# Substitutions in a minibinder against a bacterial DUF1330 protein

Target, a bacterial DUF1330 domain-containing protein: MAAYAVAHMRQATMGPQIVEYLHRIDATLEPFGGRFLVHGGDVEVIENDWPGHLIIIEFPDRQHVHGWYNSPAYQAILALRTDNSEADVVFVDGVEHPHKATDVLEQSPDQGSIGR

Starting minibinder, 93 residues: SPYREEAQKYPRRKGSRFELMRSPKLKGLVRRYVRAEALYAAGRYAEARRAFLDLIAYAEALLKRRDLSGMERWWVYLQLNTGDIYLEKIRRK

Backbone model:
Amino acid sequence: MAAYAVAHMRQATMGPQIVEYLHRIDATLEPFGGRFLVHGGDVEVIENDWPGHLIIIEFPDRQHVHGWYNSPAYQAILALRTDNSEADVVFVDGVEHPHKATDVLEQSPDQGSIGR
Amino acid sequence: SPYREEAQKYPRRKGSRFELMRSPKLKGLVRRYVRAEALYAAGRYAEARRAFLDLIAYAEALLKRRDLSGMERWWVYLQLNTGDIYLEKIRRK
């Protein structure tokens, strides 16, 4: 079951460190099967506010996301991004298909289900 | 991997993982990882496979230490699991 690294990049300073990060990140992703699904696309805000950008990277599973993020190769470039941006980053699993919206109603409250 | 369960006990702390990579106790593991990754990135897969096998053996020996912190121990388990990911990736080449 696929897993995702999702970032709300609220602000980024497009300087030489972000440029270096962008040049180096693909090599860190490849061993872990990470691939961009959303990167650099314009955000059309429909409800409320979304300052900045959305980034989504797909991985084979949660283990691959954690392996990538905690790899020496990625950790070596992480500060190039975190020192030059304001972002919220989460990891989340996809769903098994077929899936119905009501499936979230059967989930345990303690497993990161949608709480209101 | 026999270490998958332990590697999945992901810490929720925001603490810097830089400190783990700088730990005197983990330097040998980090050095082996950097070298093995470099061989993989260069397409030298037979050499990368041997380097990841060496890394796994080193990490397994490291887990016998009684002075690893919980975070250090978790990091070693994660690197063992990651070594298996690399070996599987290499097998498919």
């Amino acid at each position: 079951m696929a897993a995702y690294a999702v970032a709300h990049m609220r602000q980024a300073t497009m300087g030489p460190q972000i440029v270096e990060y962008l040049h180096r990140i693909d090599a860190t992703l490849e061993p872990f099967g990470g691939r961009f699904l959303v990167h650099g696309g314009d955000v059309e805000v429909i409800e409320n506010d979304w300052p900045g950008h959305l980034i989504i990277i797909e991985f084979p599973d949660r283990q691959h996301v954690h392996g990538w993020y905690n790899s020496p190769a990625y950790q070596a470039i992480l500060a190039l991004r975190t020192d030059n941006s304001e972002a919220d980053v989460v990891f989340v699993d996809g769903v098994e298909h077929p899936h119905k919206a009501t499936d979230v109603l059967e989930q345990s409250p303690d497993q990161g289900s949608i709480g209101r | 991997s026999p270490y998958r369960e332990e590697a999945q006990k992901y810490p929720r702390r925001k603490g810097s993982r830089f400190e783990l990579m700088r730990s005197p106790k983990l330097k040998g593991l980090v050095r082996r990882y950097v070298r093995a990754e470099a061989l993989y990135a260069a397409g030298r897969y037979a050499e990368a496979r041997r380097a990841f096998l060496d890394l796994i053996a080193y990490a397994e020996a490291l887990l016998k230490r009684r002075d690893l912190s919980g975070m250090e121990r978790w990091w070693v388990y994660l690197q063992l699991n990651t070594g298996d990911i690399y070996l599987e990736k290499i097998r498919r080449k």

The site is mostly helical. Target E30, P31 and F32 place an acid beside a hydrophobic patch, which the binder meets with helices 3 and 5. Target residues D61 to Q75 form a largely polar stretch, with binder helix 1 near the Q63 end and helix 2 near Q75. All structures and effects on binding here are computed predictions, not measurements.

## The E30 to F32 patch

Binder K89, on helix 5, forms a salt bridge with target E30, and the first design changes it to methionine. The K89M variant shows greatly reduced predicted binding. No reliable pose emerges, so its new contacts are unknown. Losing the charge pair may be the cost, at least in this starting context.

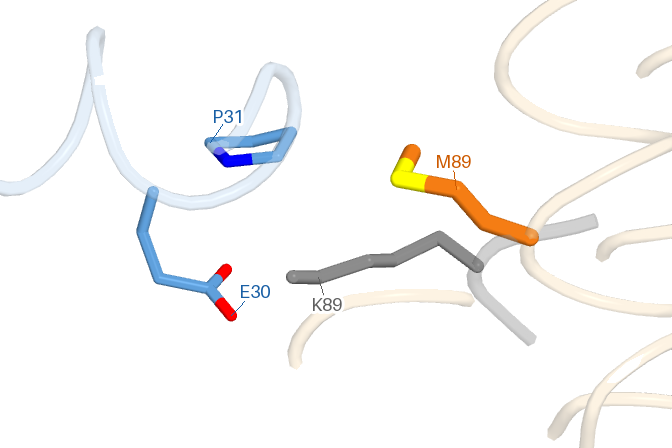
K89M beside target E30 and P31, with the old side chain gray, the new one orange and target residues blue. Dashes in these pictures mark polar contacts in a single prediction; the text counts only contacts that most of the models share.

Y40R replaces a helix 3 tyrosine that hydrogen bonds to target E30 and rests against P31. Its predicted effect on binding, judged against the starting design, is a reduction. The binder's placement becomes uncertain. Arginine could in principle pair with the acid, but may be a poor substitute for a ring lying against proline.

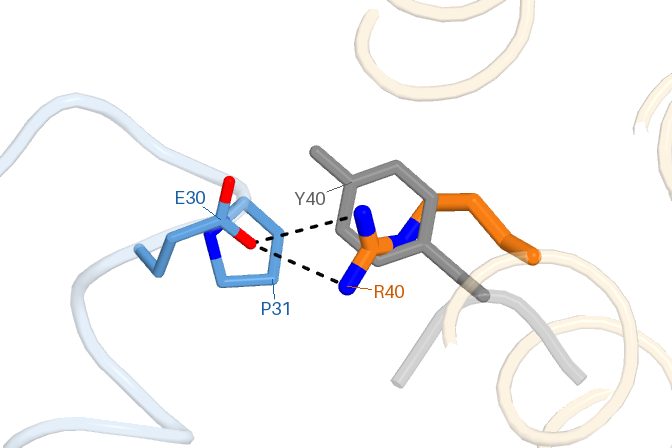
Y40R with target E30 and P31.

Y40K puts lysine in the same spot, over target E30 and P31. The computed outcome is strongly negative for binding, with no dependable pose. A positive charge near the acid apparently does not make up for the tyrosine.

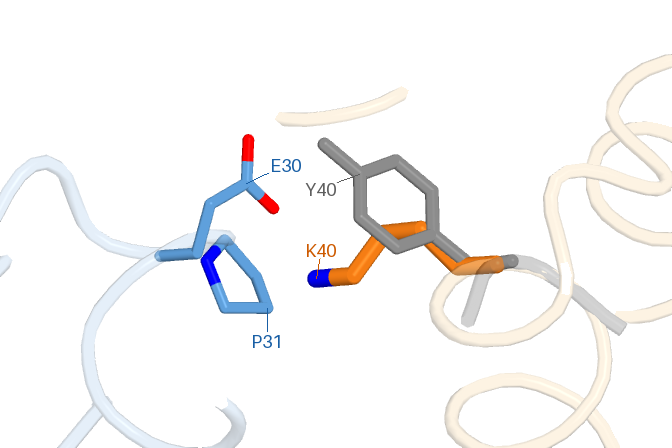
Y40K laid onto the earlier pose, with target E30 and P31.

T82E places an acid on helix 5, where threonine packs against target F32. The prediction is much weaker binding. The complex is too uncertain to inspect, but a longer, charged side chain would plausibly be costly to bury beside phenylalanine.

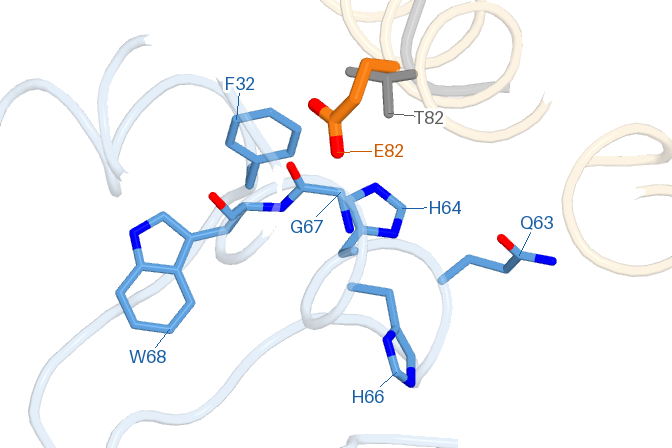
T82E laid onto the earlier pose, with target F32, H64 and G67 among the residues drawn.

## Across the site, from E30 to Q75

One design combines R17Y, L78M, N81F and Y86T. Binder R17 only grazes target Y69, N70 and Q75. On helix 5, binder L78 lies against target H66 and N70, binder N81 against target Q63, and binder Y86 against target P31 and F32. The variant shows far poorer predicted binding and has no clear placement. Removing the ring from the hydrophobic patch may contribute, though the four effects cannot be separated.

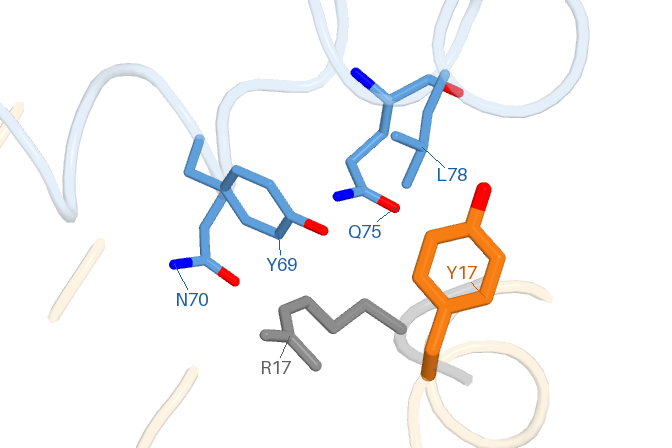
R17Y laid onto the earlier pose, with target Y69, N70, Q75 and L78.

Y40N swaps the tyrosine on target E30 and P31 for a small amide. The modelled effect on binding is a large reduction, and the pose is unresolved. Asparagine can donate a hydrogen bond, but probably lacks the reach and packing surface of tyrosine.

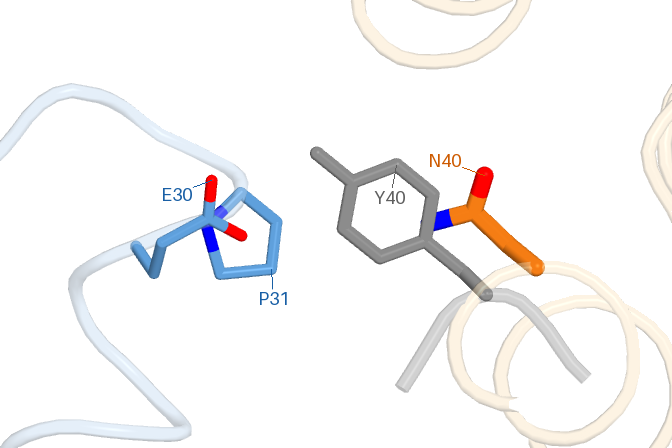
Y40N with target E30 and P31.

Q8S, M71E, W75F and N81D come together. Binder Q8 brushes target Q63 and binder N81 packs against it, while binder W75 skims target N70 and binder M71 has no consistent partner. Computed against the start, the outcome is strongly negative for binding. Without a trustworthy pose, the contacts do not say which substitution is responsible.

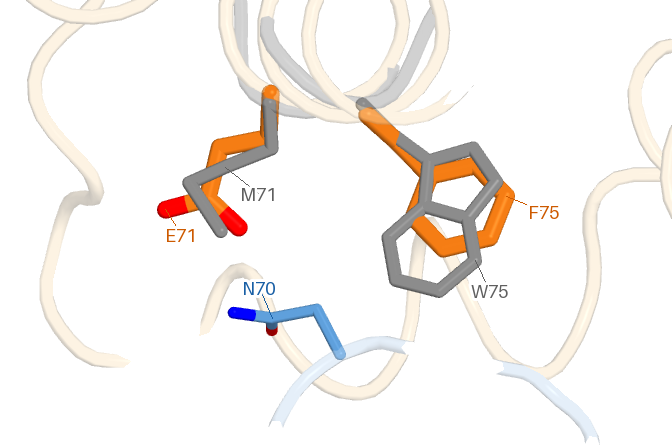
W75F and M71E laid onto the earlier pose, with target N70.

Y40L puts a purely hydrophobic side chain in place of the tyrosine that meets target E30 and P31. The prediction is a steep loss of binding, with no settled pose. Taken with the other substitutions here, this suggests that the position benefits from having a ring and a hydroxyl together.

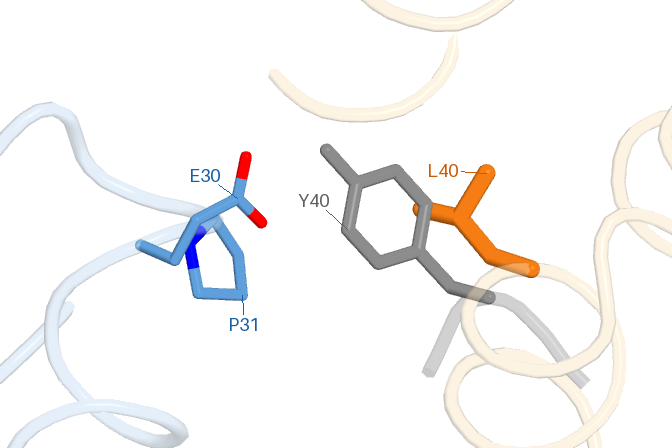
Y40L with target E30 and P31.

R17L changes the loop arginine that lightly touches target Y69, N70 and Q75. The variant shows reduced predicted binding. Its placement is uncertain, and such faint original contacts do not explain the loss.

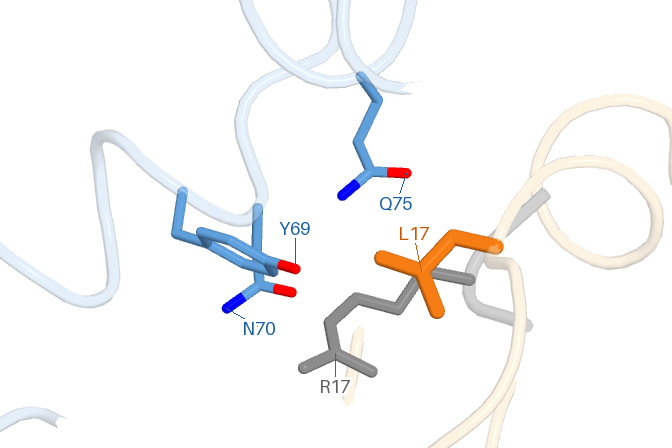
R17L with target Y69, N70 and Q75.

Another design carries R4T, M21Y, T82R and I85R. Binder R4 forms a salt bridge with target D61, and binder M21 rests on target P72 and Q75. Binder T82 and I85 pack against target F32 and H64, respectively. The computed effect on binding is a large reduction, with no convincing complex. Two arginines a helical turn apart may crowd the packing face, but neither is tested alone.

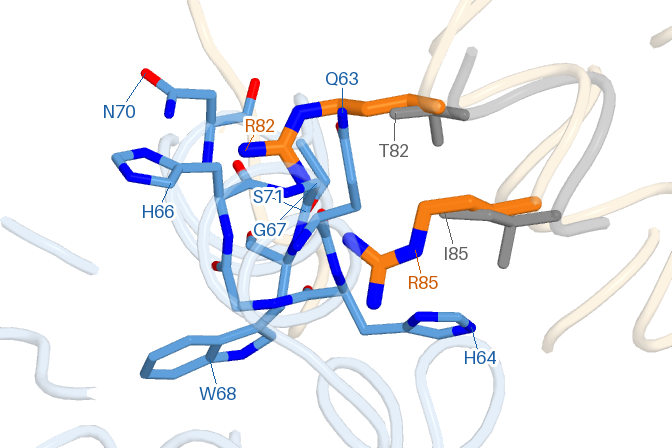
I85R and T82R laid onto the earlier pose, with target residues including Q63, H64, G67 and W68.

Q8Y and Q79L replace two glutamines with marginal contacts, the first to target Q63 and the second to target N70 and P72. The computed outcome is strongly negative for binding. There is no reliable pose, and the old contacts offer little explanation.

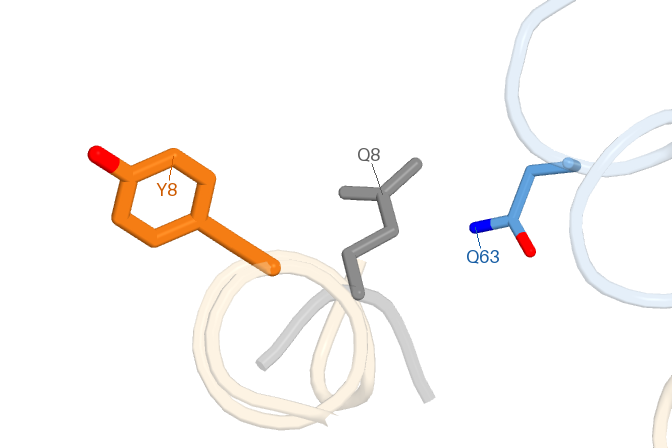
Q8Y laid onto the earlier pose, with target Q63.

R17M keeps a long, flexible side chain at the fringe of target Y69, N70 and Q75 but removes the charge. Binding is predicted to fall sharply. As with leucine, the binder is not placed with confidence and the cause is unclear.

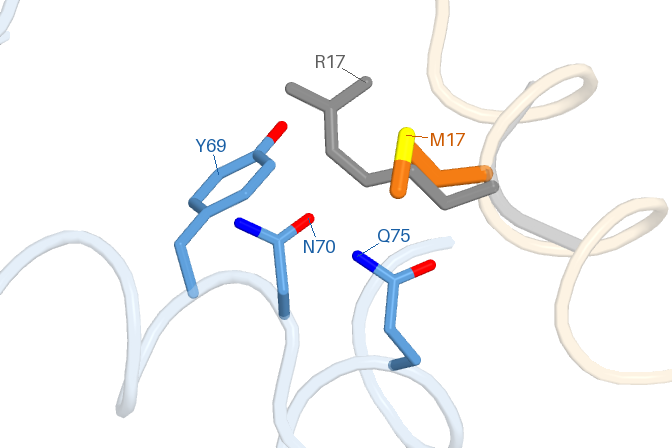
R17M with target Y69, N70 and Q75.

T82K replaces the threonine against target F32 with lysine. The variant shows greatly reduced predicted binding, so the start remains the best design so far. No clear pose results. Since glutamate also fares badly, length or burial of charge seems a likelier problem than the sign of the charge.

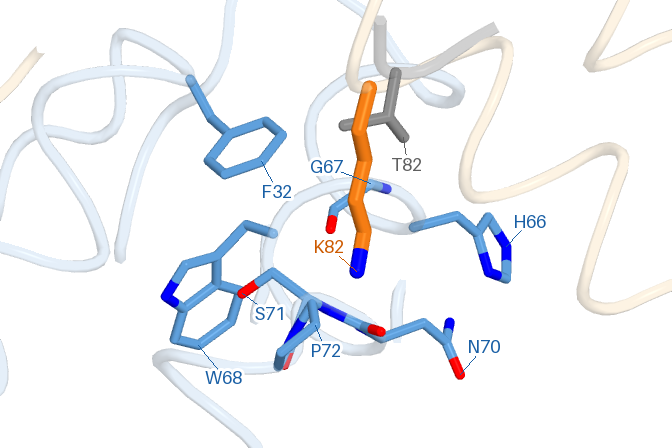
T82K laid onto the earlier pose, with target residues including F32, G67 and S71.

## Helix 1 and the Q63 end

A7T enlarges a helix 1 alanine that just reaches target Q63. Its predicted effect on binding is a large improvement, and this becomes the best design so far. T7 itself holds no steady contact with the target. Elsewhere, binder K89 gains packing against target P31, and binder Y10 loses its hydrogen bond to target Q63 and its packing on H66. The binder may be seated differently, but the contacts do not directly explain the gain.

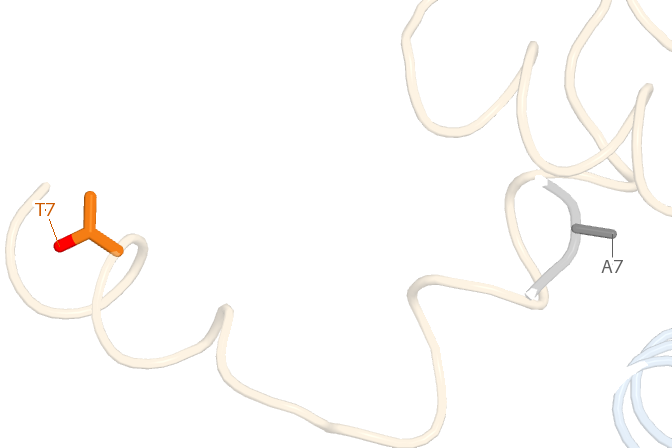
A7T with the old binder laid onto the new pose and no target residue close enough to draw.

R4F and R13P are added to the A7T design, in which neither arginine has a lasting target contact. Computed against that design, the outcome is strongly positive for binding, and both are carried forward. Binder F4 packs against target R62, Q63 and H66, while P13, in a binder loop, still has no regular partner. Binder N81 gains a hydrogen bond to the backbone of target Q63, and binder K89 loses its packing on target P31.

Polar residues such as arginine, glutamine and histidine offer flat groups and methylenes that a ring can cover, which makes F4 a plausible contributor. Proline may also stiffen the loop, and this design does not separate the two effects.

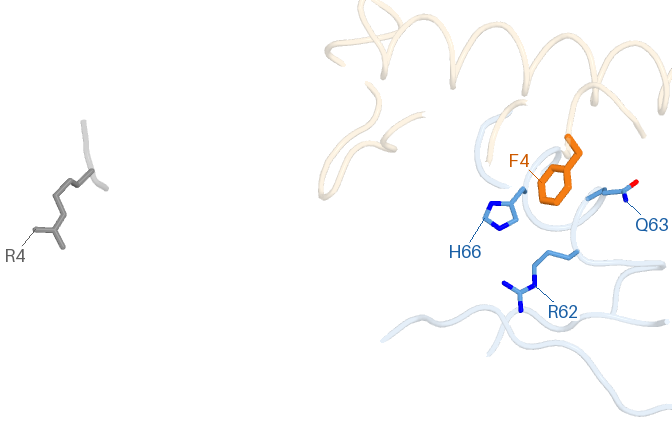
R4F with target R62, Q63 and H66, the old binder laid onto the new pose.

## The G67 to Q75 stretch and its neighbours

In the best design so far, binder R17 packs against target Y69 and Q75 and hydrogen bonds to N70. The prediction for R17I is essentially unchanged binding, and it is not kept. I17 lies against target N70 and Q75 and bonds to Q75 through its own backbone. Binder W75 also gains a hydrogen bond to the backbone of target N70 and packing on P72. These contacts may offset what arginine provides. The earlier losses with leucine and methionine suggest that tolerance here depends on the rest of the binder.

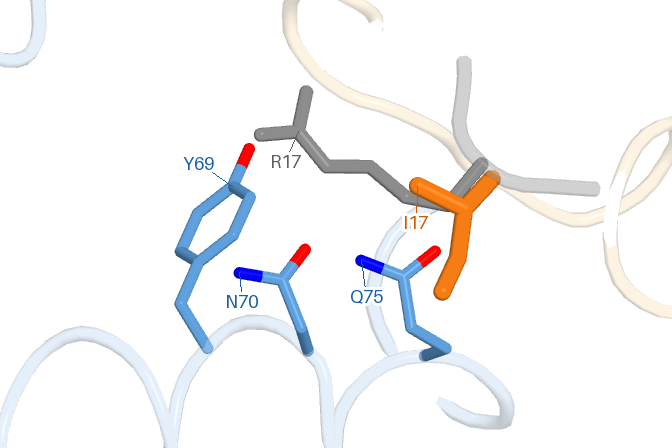
R17I with target Y69, N70 and Q75.

T82N exchanges the threonine on target F32 for asparagine. The variant shows improved predicted binding and becomes the best design so far. N82 keeps the contact with target F32, packs against G67 and hydrogen bonds to the G67 backbone, while binder Y33 loses its packing on target S71. Glycine leaves its backbone accessible, so a short neutral amide can probably reach it without the burial cost of glutamate or lysine.

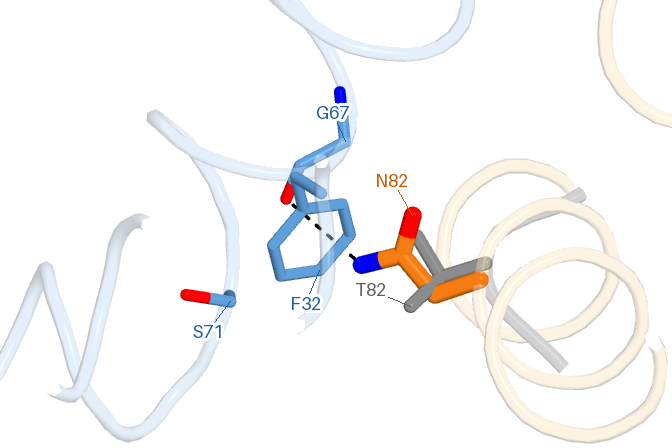
T82N with target F32, G67 and S71.

E37K reverses the charge of a helix 3 glutamate that sits against target A73 and hydrogen bonds to its backbone. Judged against the best design so far, the modelled effect on binding is a large reduction, and no dependable pose remains. Glutamate probably accepts a hydrogen bond from a backbone NH near the start of a target helix, which the lysine side chain cannot do.

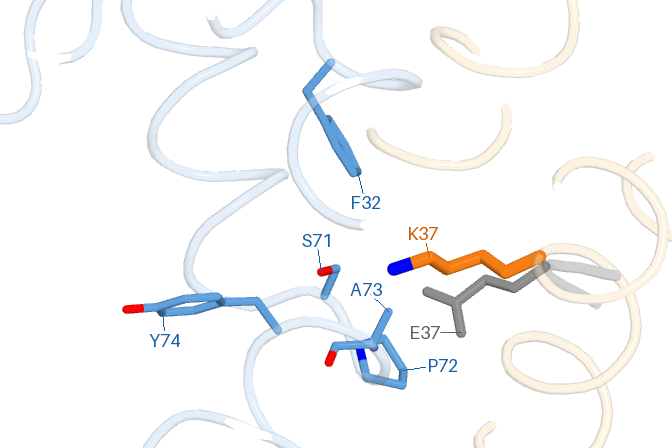
E37K laid onto the earlier pose, with target F32, S71, P72, A73 and Y74.

R17S, F18L, L78I and K89V are made together on the design carrying T82N. There, binder R17 hydrogen bonds to target N70 and packs against N70 and Q75, while binder F18 only brushes target Q75. Binder L78 rests on target H66 and N70, and binder K89 packs and forms a salt bridge with target E30. The computed outcome is positive for binding, and all four are kept.

Binder S17 retains a hydrogen bond to target N70. Target Q75 now bonds to binder S16 and to the backbones of S17 and L18, and it packs against L18. Binder I78 and V89 make only glancing contacts, and binder W75 loses its packing on target N70. A closer fit around target Q75 may outweigh the lost salt bridge, although no single substitution can take the credit.

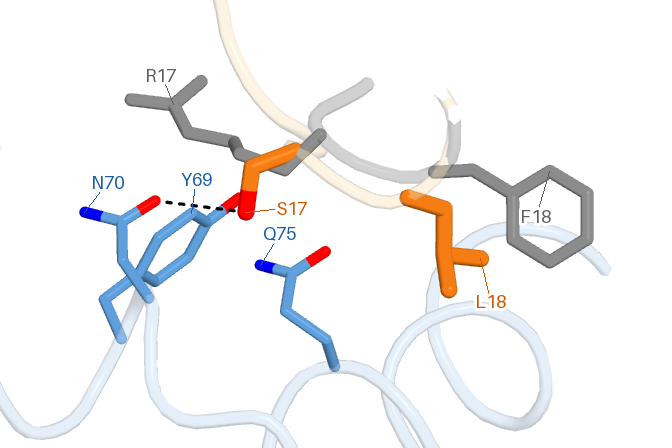
R17S and F18L with target Y69, N70 and Q75.

## The whole interface

The best design overall carries R4F, A7T, R13P, R17S, F18L, L78I, T82N and K89V. Its interface is confidently modelled, and its predicted binding is far better than that of the start.

Final sequence: SPYFEETQKYPRPKGSSLELMRSPKLKGLVRRYVRAEALYAAGRYAEARRAFLDLIAYAEALLKRRDLSGMERWWVYIQLNNGDIYLEVIRRK

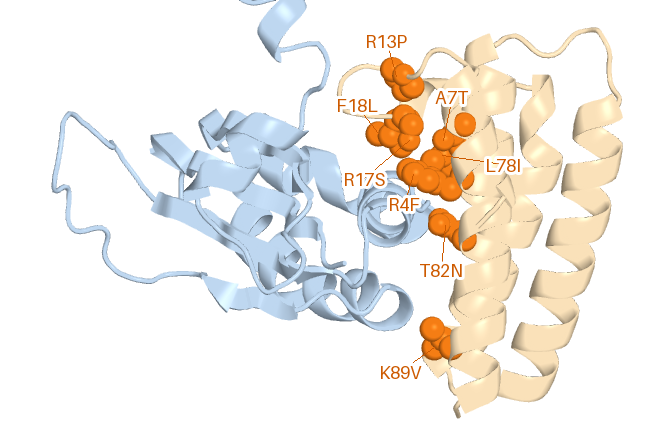
The final complex, with the target pale blue, the binder pale orange and side chains that differ from the start as orange spheres.

## What this target wants from a binder

At target E30, P31 and F32, the predictions favor aromatic and hydrophobic cover with a polar partner for the acid. Binder Y40 supplies both and outperforms every replacement tried. Binder I85 and Y86 extend the packing, and binder K93 forms a salt bridge with target E30. Binder position 82, between target F32 and G67, does best with a small neutral hydrogen bonder, asparagine.

Along the polar stretch, the favored design lays binder F4 over target R62, Q63 and H66. It also carries T7 and P13, and the large predicted gain from T7 appears to be indirect. Binder E37, Q79 and N81 hydrogen bond to the target backbone at A73, N70 and Q63, respectively. Binder M21 and Y33 cover target P72, while two serines and a leucine at binder positions 16 to 18 hold target Q75.

The predictions argue against replacing binder Y40, putting a long charged side chain at position 82, or reversing the charge at 37. Binder positions 17 and 89 seem to depend on context, since substitutions there are costly in the starting design yet both are changed in the best one.